Designing a minibinder against a bacterial ester cyclase

The site on this bacterial ester cyclase poses a problem of mixed chemistry. Much of it is loop, where hydrophobic side chains lie among charged groups and exposed backbone, and a partner must cover the greasy parts without leaving polar atoms unpaired. Nothing here was tested at the bench: structures and effects on binding alike are a model's predictions.

Target sequence: MSTTRELHRAVYEAVPDRDFERLREIYHPDCSYTGGDGVEHRGVAAVLAVVETFTTAFPDLAIEIRHQHLPSQSVSIVEYVFAGTHRGDLEGIPPTGRRMEVVACSVVEVREGRIGWERDYYDTLALMEQLGVAGNRLDGNP

Starting binder, 91 residues: DAERERILTRIRLNLFIVAYAASEEILREFLNKVKKDLKKLRRKGYGPEILEELLREVEEYEGKSPSAVQDFAEKAQKRLKEFLKELQRAS

Predicted structure:
């Protein structure tokens, strides 16, 4: 059985490889996941859908773990960077061809040897600005 | 259901994009996407008052200036975020 340290790090190995079978083993079937939009999703299928969305939008997605903190035997916090080139659809945003690089922080709790819940924190506005779909306020004059 | 949740998440993201849109073209495109998704939820039988009110407001703001639309969209995405949190607590 993988330790909490190993289990959380395995996510960031599996995501760029699009290893959905491994991700299904890492996450508890009835886990919860909250991403950068602040909305909770239930079940491992929802987690896989998020991974599918991001790896489709950024086929060259890369993840660099910067720090890992283990406040308890069941809780892990990973600070990481995810980066890629926007070459696929991202929730209705057609590919921009732009590169993004976003700092993130993930908190997980492990139960029964699997991730039972995860909160993933990153700056959605910064991501959208890097893709060129968000920017300064528009005004009424050309 | 999973489709309903996905549509609601997309509506909120698209309102966020309207609020901070890099151009009027992007603003108008994504506001229209919000309208279509709200109508899709209604067609599927899901229409709590907050979403019916939101649809009326989207239709009202379609003809307004970009800055007025962005002010609306920023407030609307925050209201929808709070609504989604209430649904999360109830489940």
């Amino acid at each position: 059985m993988s330790t909490t340290r190993e289990l959380h790090r395995a996510v960031y190995e599996a995501v760029p490889d699009r290893d959905f079978e491994r991700l299904r083993e890492i996450y508890h079937p009835d886990c919860s996941y909250t991403g950068g939009d602040g909305v909770e999703h239930r079940g491992v299928a929802a987690v896989l859908a998020v991974v599918e969305t991001f790896t489709t939008a950024f086929p060259d997605l890369a993840i660099e773990i910067r720090h890992q903190h283990l406040p308890s035997q069941s809780v892990s916090i990973v600070e990481y960077v995810f980066a890629g080139t926007h070459r696929g659809d991202l929730e209705g945003i057609p590919p921009t061809g732009r590169r993004m690089e976003v700092v993130a922080c993930s908190v997980v709790e492990v139960r029964e040897g699997r991730i039972g819940w995860e909160r993933d924190y990153y700056d959605t506005l910064a991501l959208m600005e890097q893709l060129g779909v968000a920017g300064n306020r528009l005004d009424g004059n050309p | 259901d999973a489709e309903r949740e996905r549509i609601l998440t997309r509506i909120r993201l698209n309102l966020f994009i309207v609020a901070y849109a890099a151009s009027e073209e992007i603003l108008r495109e994504f506001l229209n996407k919000v309208k279509k998704d709200l109508k899709k939820l209604r067609r599927k039988g899901y229409g709590p008052e907050i979403l019916e009110e939101l649809l009326r407001e989207v239709e009202e703001y379609e003809g307004k200036s970009p800055s007025a639309v962005q002010d609306f969209a920023e407030k609307a995405q925050k209201r929808l975020k709070e609504f989604l949190k209430e649904l999360q607590r109830a489940s």

Every change is made to the binder. Each design is built from the best one so far, called the parent, and replaces it only if predicted to bind better.

Design 1 combines A22I, S23D and E24D. Loop residue A22 lies against target V133 and A134, with a backbone hydrogen bond to V133, while S23 and E24 graze target L138. Is this a stronger binder, a weaker one, or no different?

Prediction: Weaker. The model cannot place the binder with confidence, so there are no new contacts to interpret, and no single change can be blamed.

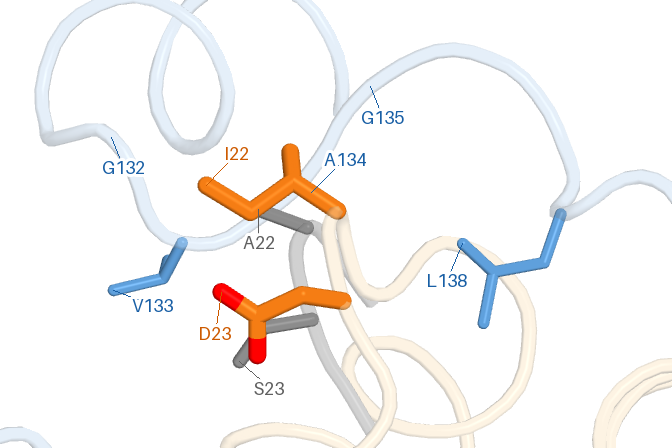
A22I and S23D beside target V133, A134 and L138, with old side chains in gray, new ones in orange and target residues in blue. Each close-up shows one of several predicted models, with close polar atoms joined by dashes; some don't hold up in repeat predictions, and the text doesn't count them.

Design 2 makes E5Q in helix 1, where the glutamate hydrogen-bonds to target H41. Does it bind the target better?

Prediction: No, about the same. Q5 makes no lasting contact, which suggests that the hydrogen bond contributes little.

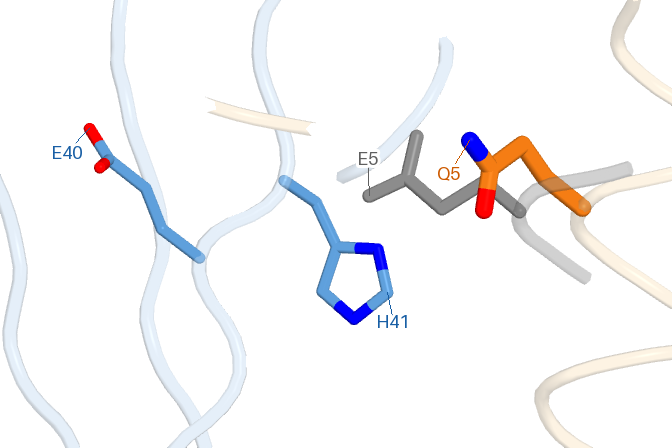
E5Q near target E40 and H41.

Design 3 makes R6T, at a helix 1 position with no steady hold on the target. What happens to binding?

Prediction: It probably deteriorates, and the pose becomes uncertain. Contacts do not explain this, though threonine is generally a poorer helix former than arginine.

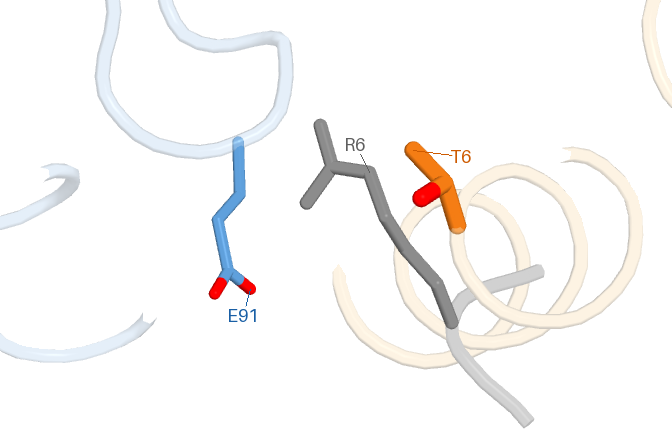
R6T with target E91.

Design 4 makes T9R in helix 1. The threonine only brushes target D37 and H41. Is binding preserved?

Prediction: Preserved and improved. R9 forms a salt bridge with target D37, hydrogen-bonds to H41 and the E40 backbone, and rests against V39 and H41. Binder I17 also gains contact with target V133. Arginine's length and positive charge appear to suit an acidic loop that threonine hardly reaches. This design becomes the parent.

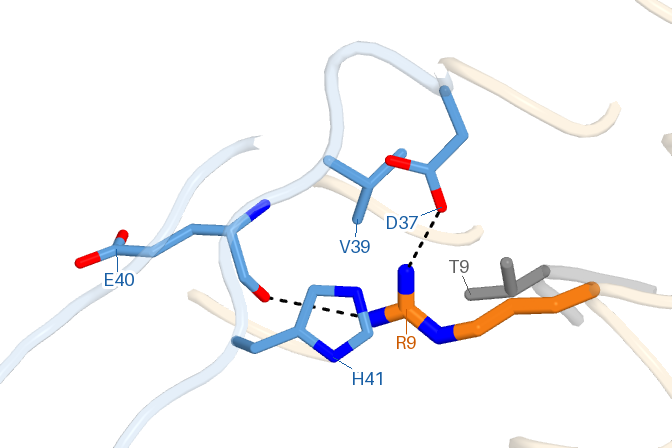
T9R with target D37, V39, E40 and H41.

Design 5 combines Y20L, I26S and Q70M. Y20 lies on target L125 and pairs backbones with G135, and I26 skims target G132 and V133. Q70, in helix 4, touches target L138 and hydrogen-bonds to its backbone. Keep, cut, or indifferent?

Prediction: Cut; binding worsens greatly, and no reliable pose emerges. The design gives up an aromatic ring, a hydrophobic side chain and a hydrogen-bonding amide together, and any of them might matter.

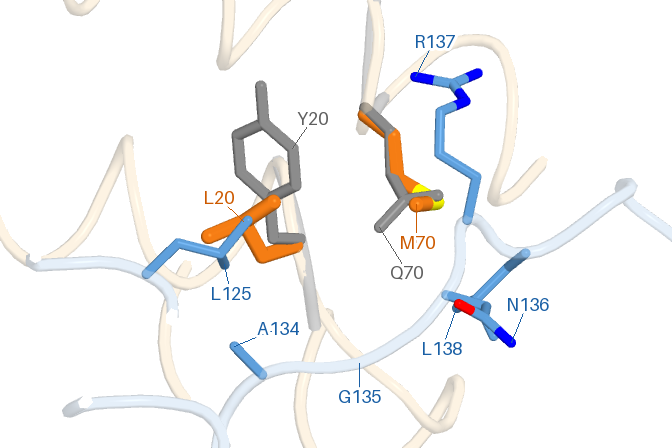
Y20L and Q70M, laid onto the parent's pose, near target L125, G135 and L138.

Design 6 combines R10P, A19V and K33M. R10 rests on target E91 and G92, A19 has no steady contact, and K33 grazes target G92 and P94. What is the likely effect?

Prediction: A large loss in binding. P10 retains contact with E91, while V19 and M33 just reach target R137 and G92, respectively. Binder R9 gains a salt bridge to target E91 but leaves V39. Proline may distort helix 1, although the other changes could share the blame.

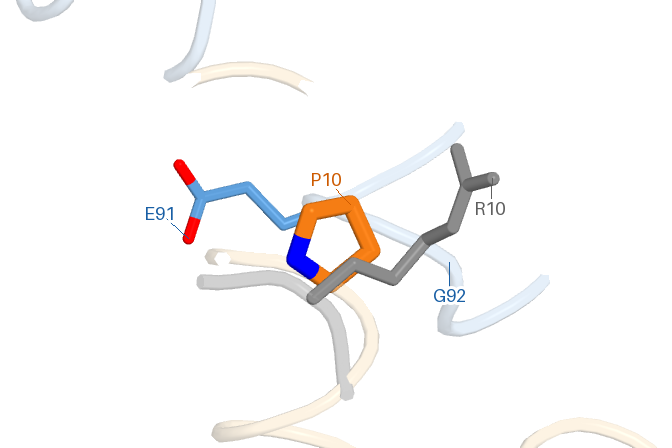
R10P beside target E91 and G92.

Design 7 makes N14H in helix 1, where the asparagine makes only glancing contact with target E91. Stronger, weaker, or unchanged?

Prediction: Much stronger. H14 hydrogen-bonds to the target's E91 backbone and lies against G92, and binder R9 adds a bond to the target's V39 backbone. Glycine leaves the main chain exposed, so a flat ring that can also donate a hydrogen bond plausibly fits well. This is the new parent, carrying T9R and N14H.

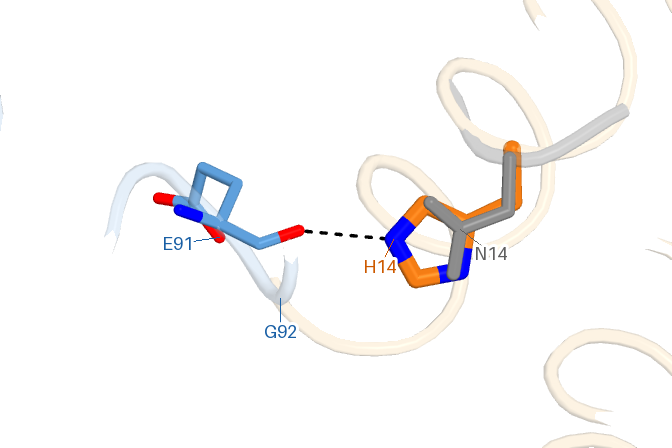
N14H beside target E91 and G92.

Design 8 makes K33L in helix 2. The lysine lightly touches target G92. Does this bind better?

Prediction: No, worse. L33 touches G92 just as lightly, and binder F16 loses contact with target M128. Lysine may suit this edge of the interface better than a hydrophobic residue, but the local contacts do not show why.

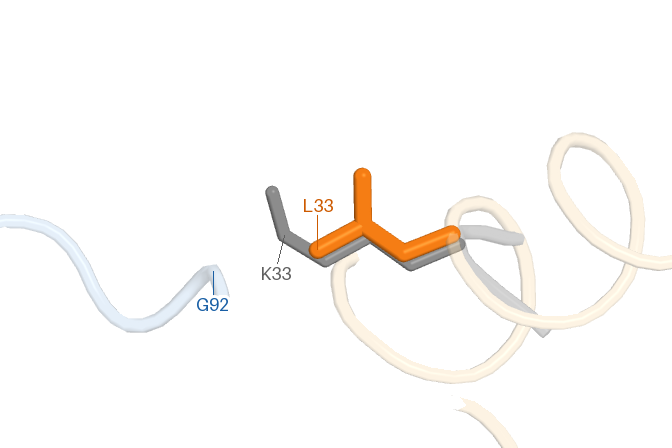
K33L near target G92.

Design 9 makes S23Y, just before helix 2, where the serine brushes target L138. What happens to binding?

Prediction: It probably deteriorates sharply. Y23 finds no steady partner. So faint a lost contact hardly explains the drop; serine may instead help shape the turn into the helix.

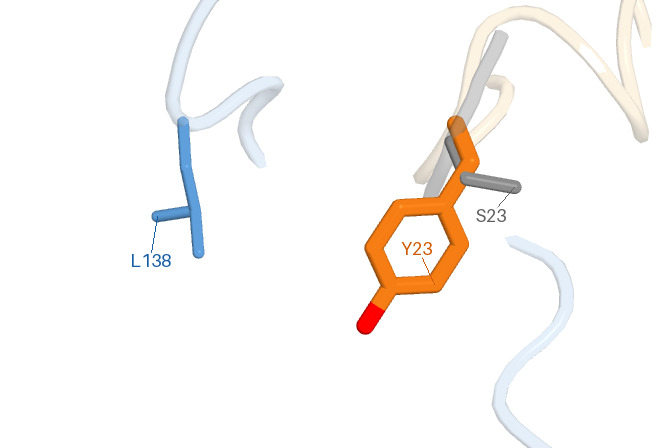
S23Y near target L138.

Design 10 makes E29Q, at a helix 2 position with no lasting target contact. Is binding preserved?

Prediction: Yes, essentially preserved. Q29 just reaches target P94, and binder S67 loses a hydrogen bond to target R137. The charge at position 29 seems to matter little, and the parent stays.

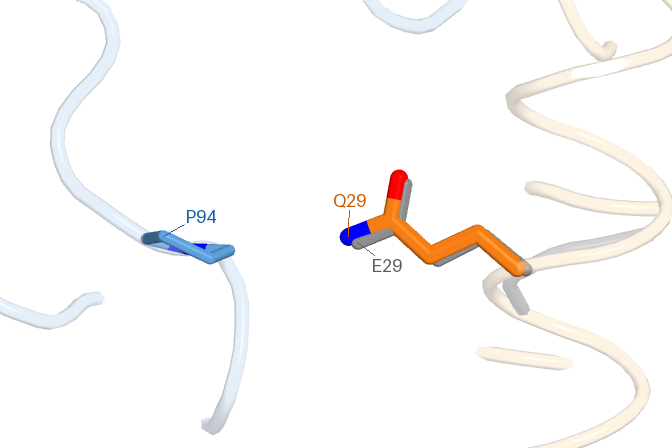
E29Q near target P94.

Design 11 combines F16P, I26V and K81R. F16, in helix 1, covers target T124, L125 and M128. I26 sits on target V133, and K81, in helix 4, on target G38. Should it be kept, cut, or regarded with indifference?

Prediction: Cut; binding is far worse. V26 still meets V133, but P16 and R81 have no steady contacts, and binder R9 lets go of target V39 and E40. New backbone bonds to target N136 and R137 do not make up for it. F16P is the likeliest cause, since it removes a large hydrophobic surface and puts proline in a helix, but it is not tested alone.

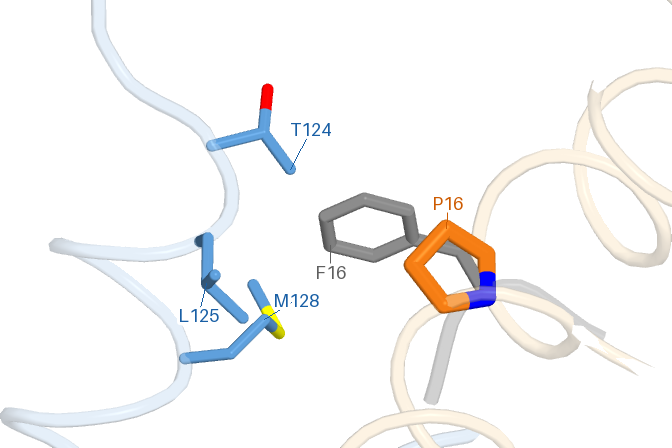
F16P facing target T124, L125 and M128.

Design 12 combines D1G, R12M and Y20H. D1 has no steady contact, R12 hydrogen-bonds to the backbone of target D37, and Y20 still meets target L125 and G135. What effect is likely?

Prediction: A gain in binding. G1 remains free, M12 lies against target D37 and V39, and H20 keeps both the L125 contact and the G135 backbone bond. Binder K81 also picks up target V39. Better cover of that valine may help, though the credit cannot be divided. All three changes pass into the new parent.

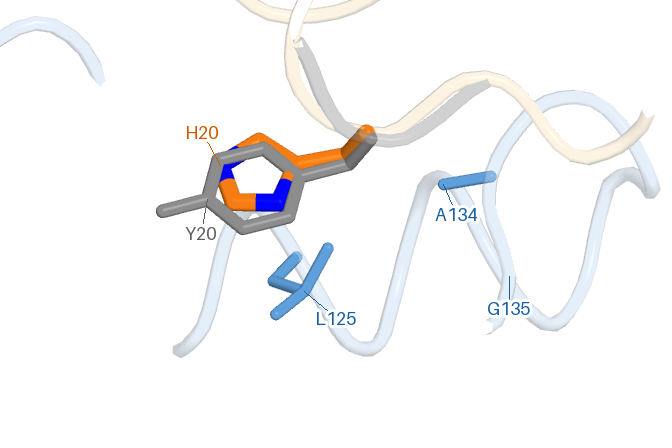
Y20H beside target L125, A134 and G135.

Design 13 makes A22R. The loop alanine touches target V133 and A134 and bonds to the V133 backbone. Which bin does it belong in: stronger, weaker, or no change?

Prediction: No change. R22 keeps the backbone bond and the A134 contact, but loses its packing on V133 and comes near the like charge of target R98. Binder H14 also slips off target G92. The backbone bond may matter more here than the small side chain. The parent keeps A22.

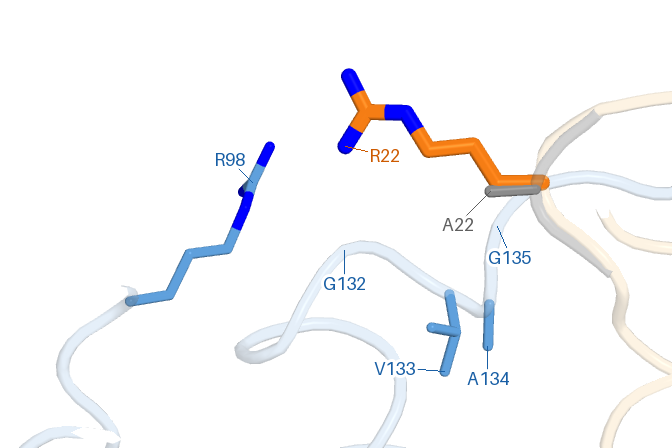
A22R with target R98, V133 and A134.

Design 14 combines H14K, I26S and Q88W. H14 holds target E91 and G92, I26 rests on target V133, and Q88, in helix 4, skims target V39, E40 and R42. Is binding any better?

Prediction: No, far worse. K14 touches G92 but lacks the bond to the E91 backbone, S26 scarcely reaches V133, and binder A22 loses its hold on that valine. W88 settles on E40 and R42, and binder R10 gains salt bridges to target D89 and E91. These additions apparently cannot replace what is lost.

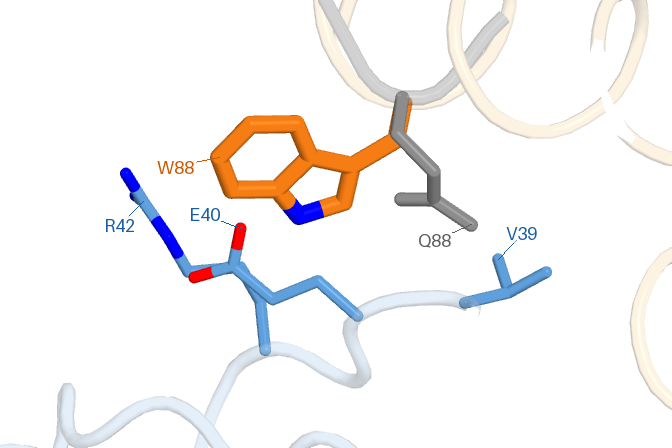
Q88W with target V39, E40 and R42.

Design 15 combines A21Y, E24F and S65H. All three old residues make only light contact: A21 with target V133 through N136 and L138, E24 with L138, and S65 with D139. How does binding respond?

Prediction: It probably deteriorates. Y21 still only grazes the loop, and F24 and H65 find no steady partners. Binder L27 and P66 lose target L138, and binder S67 loses its backbone bond to target R137. The added bulk may displace this stretch of the target.

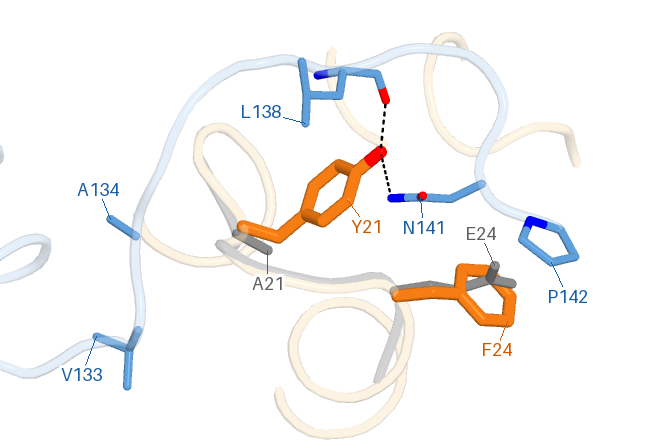
A21Y and E24F near target V133, A134 and L138.

Design 16 makes F30E in helix 2, where the phenylalanine lies against target I93. Is binding preserved?

Prediction: No, it is reduced. E30 makes no steady contact, probably because a carboxylate cannot replace a hydrophobic ring against isoleucine.

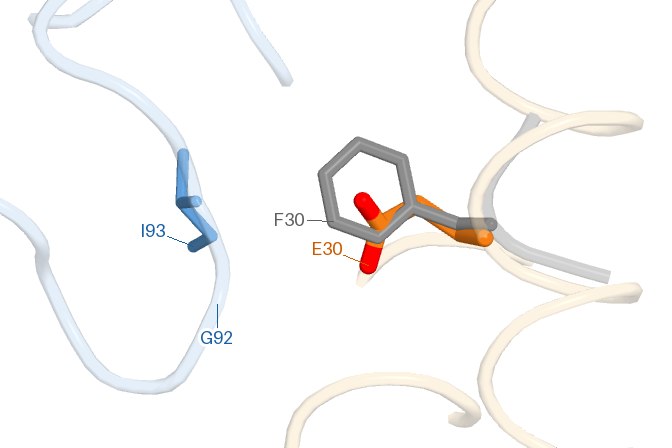
F30E near target G92 and I93.

Design 17 makes K33V, replacing the lysine that grazes target G92. What is the call: keep, cut, or indifferent?

Prediction: Cut; binding worsens greatly. V33 has no lasting contact. Leucine also fares poorly here, as does the design containing methionine, so lysine's charge or reach may matter. Valine's weak helix preference could add to the cost.

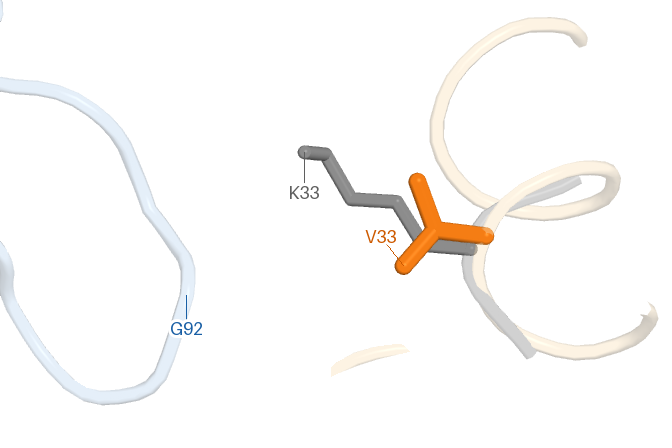
K33V near target G92.

Design 18 combines E5G, A22E and F30H. In this parent E5 only brushes target E40, A22 holds target V133 and A134, and F30 covers target I93. What is the likely result?

Prediction: A large loss in binding, with no trustworthy pose. Positions 5 and 22 each tolerate another substitution, which casts suspicion on F30H, but glycine in a helix or a new negative charge in the loop could also hurt.

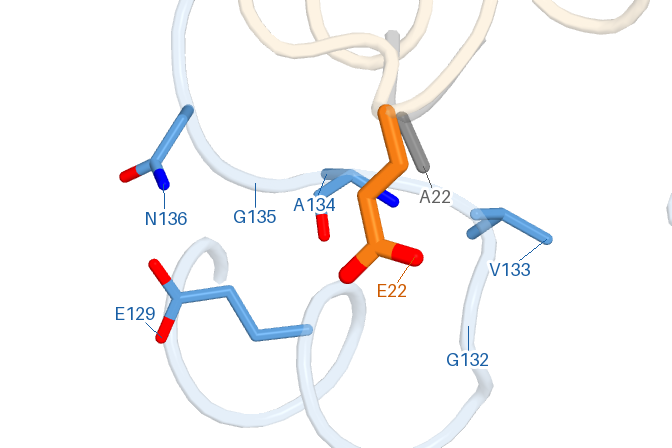
A22E with target E129, V133 and A134.

Design 19 makes F30Q, again replacing the ring that sits on target I93. Stronger, weaker, or the same?

Prediction: Much weaker. Q30 has no steady contact, and binder H14 loses target G92. A neutral polar residue does poorly just as a charged one does, which points to the lost hydrophobic packing as the cause.

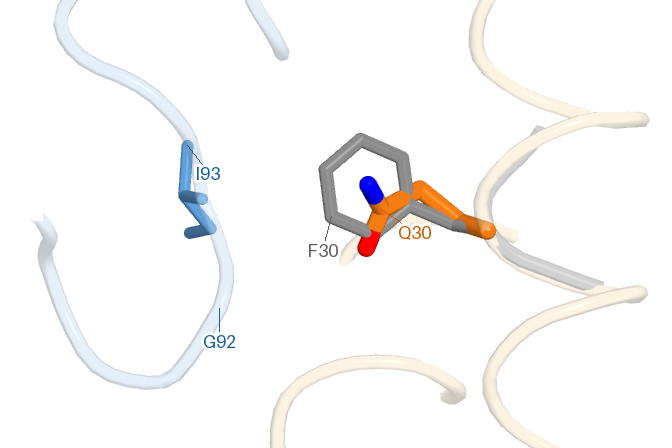
F30Q near target G92 and I93.

The best design overall is design 12, which carries D1G, T9R, R12M, N14H and Y20H. It is predicted to bind far better than the starting binder, with a confidently modelled interface.

Final binder: GAERERILRRIMLHLFIVAHAASEEILREFLNKVKKDLKKLRRKGYGPEILEELLREVEEYEGKSPSAVQDFAEKAQKRLKEFLKELQRAS

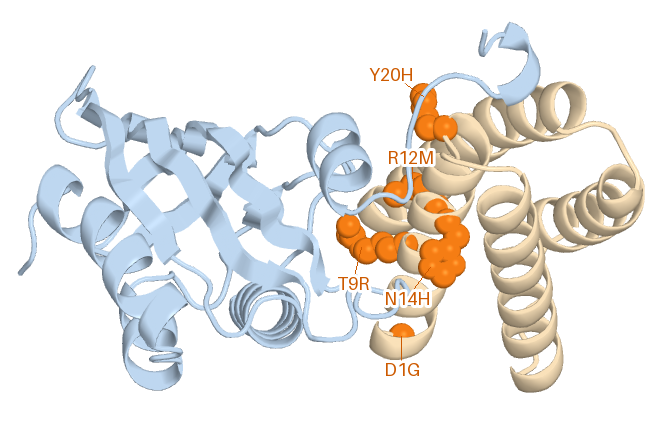
The final complex, with the target in pale blue, the binder in pale orange and side chains that differ from the start as orange spheres.

The predictions favor a binder whose helix 1 grips two target loops with polar side chains. Arginine at position 9 pairs with target D37 and the neighboring backbone, and histidine at 14 meets target E91 and G92. Each improves predicted binding on its own. M12 and H20 also fit, though their evidence comes from a combined change.

The predictions also favor hydrophobic cover: F16 on target L125 and M128, I17 on I93, M128 and V133, I26 on V133, and F30 on I93. Of these binder positions, only 30 is probed by single changes. Along the target's G135 to D139 stretch and at V133, the modelled interface uses backbone bonds from binder 20 and 22, hydrogen bonds from S67 and Q70, and a salt bridge from D71 to R137.

The predictions argue against polar residues at binder position 30, hydrophobic replacements for K33, bulk at S23, threonine at 6 and, less certainly, proline within helix 1. Positions 5, 22 and 29 show some latitude, but a residue that hardly touches the target is not necessarily free to change.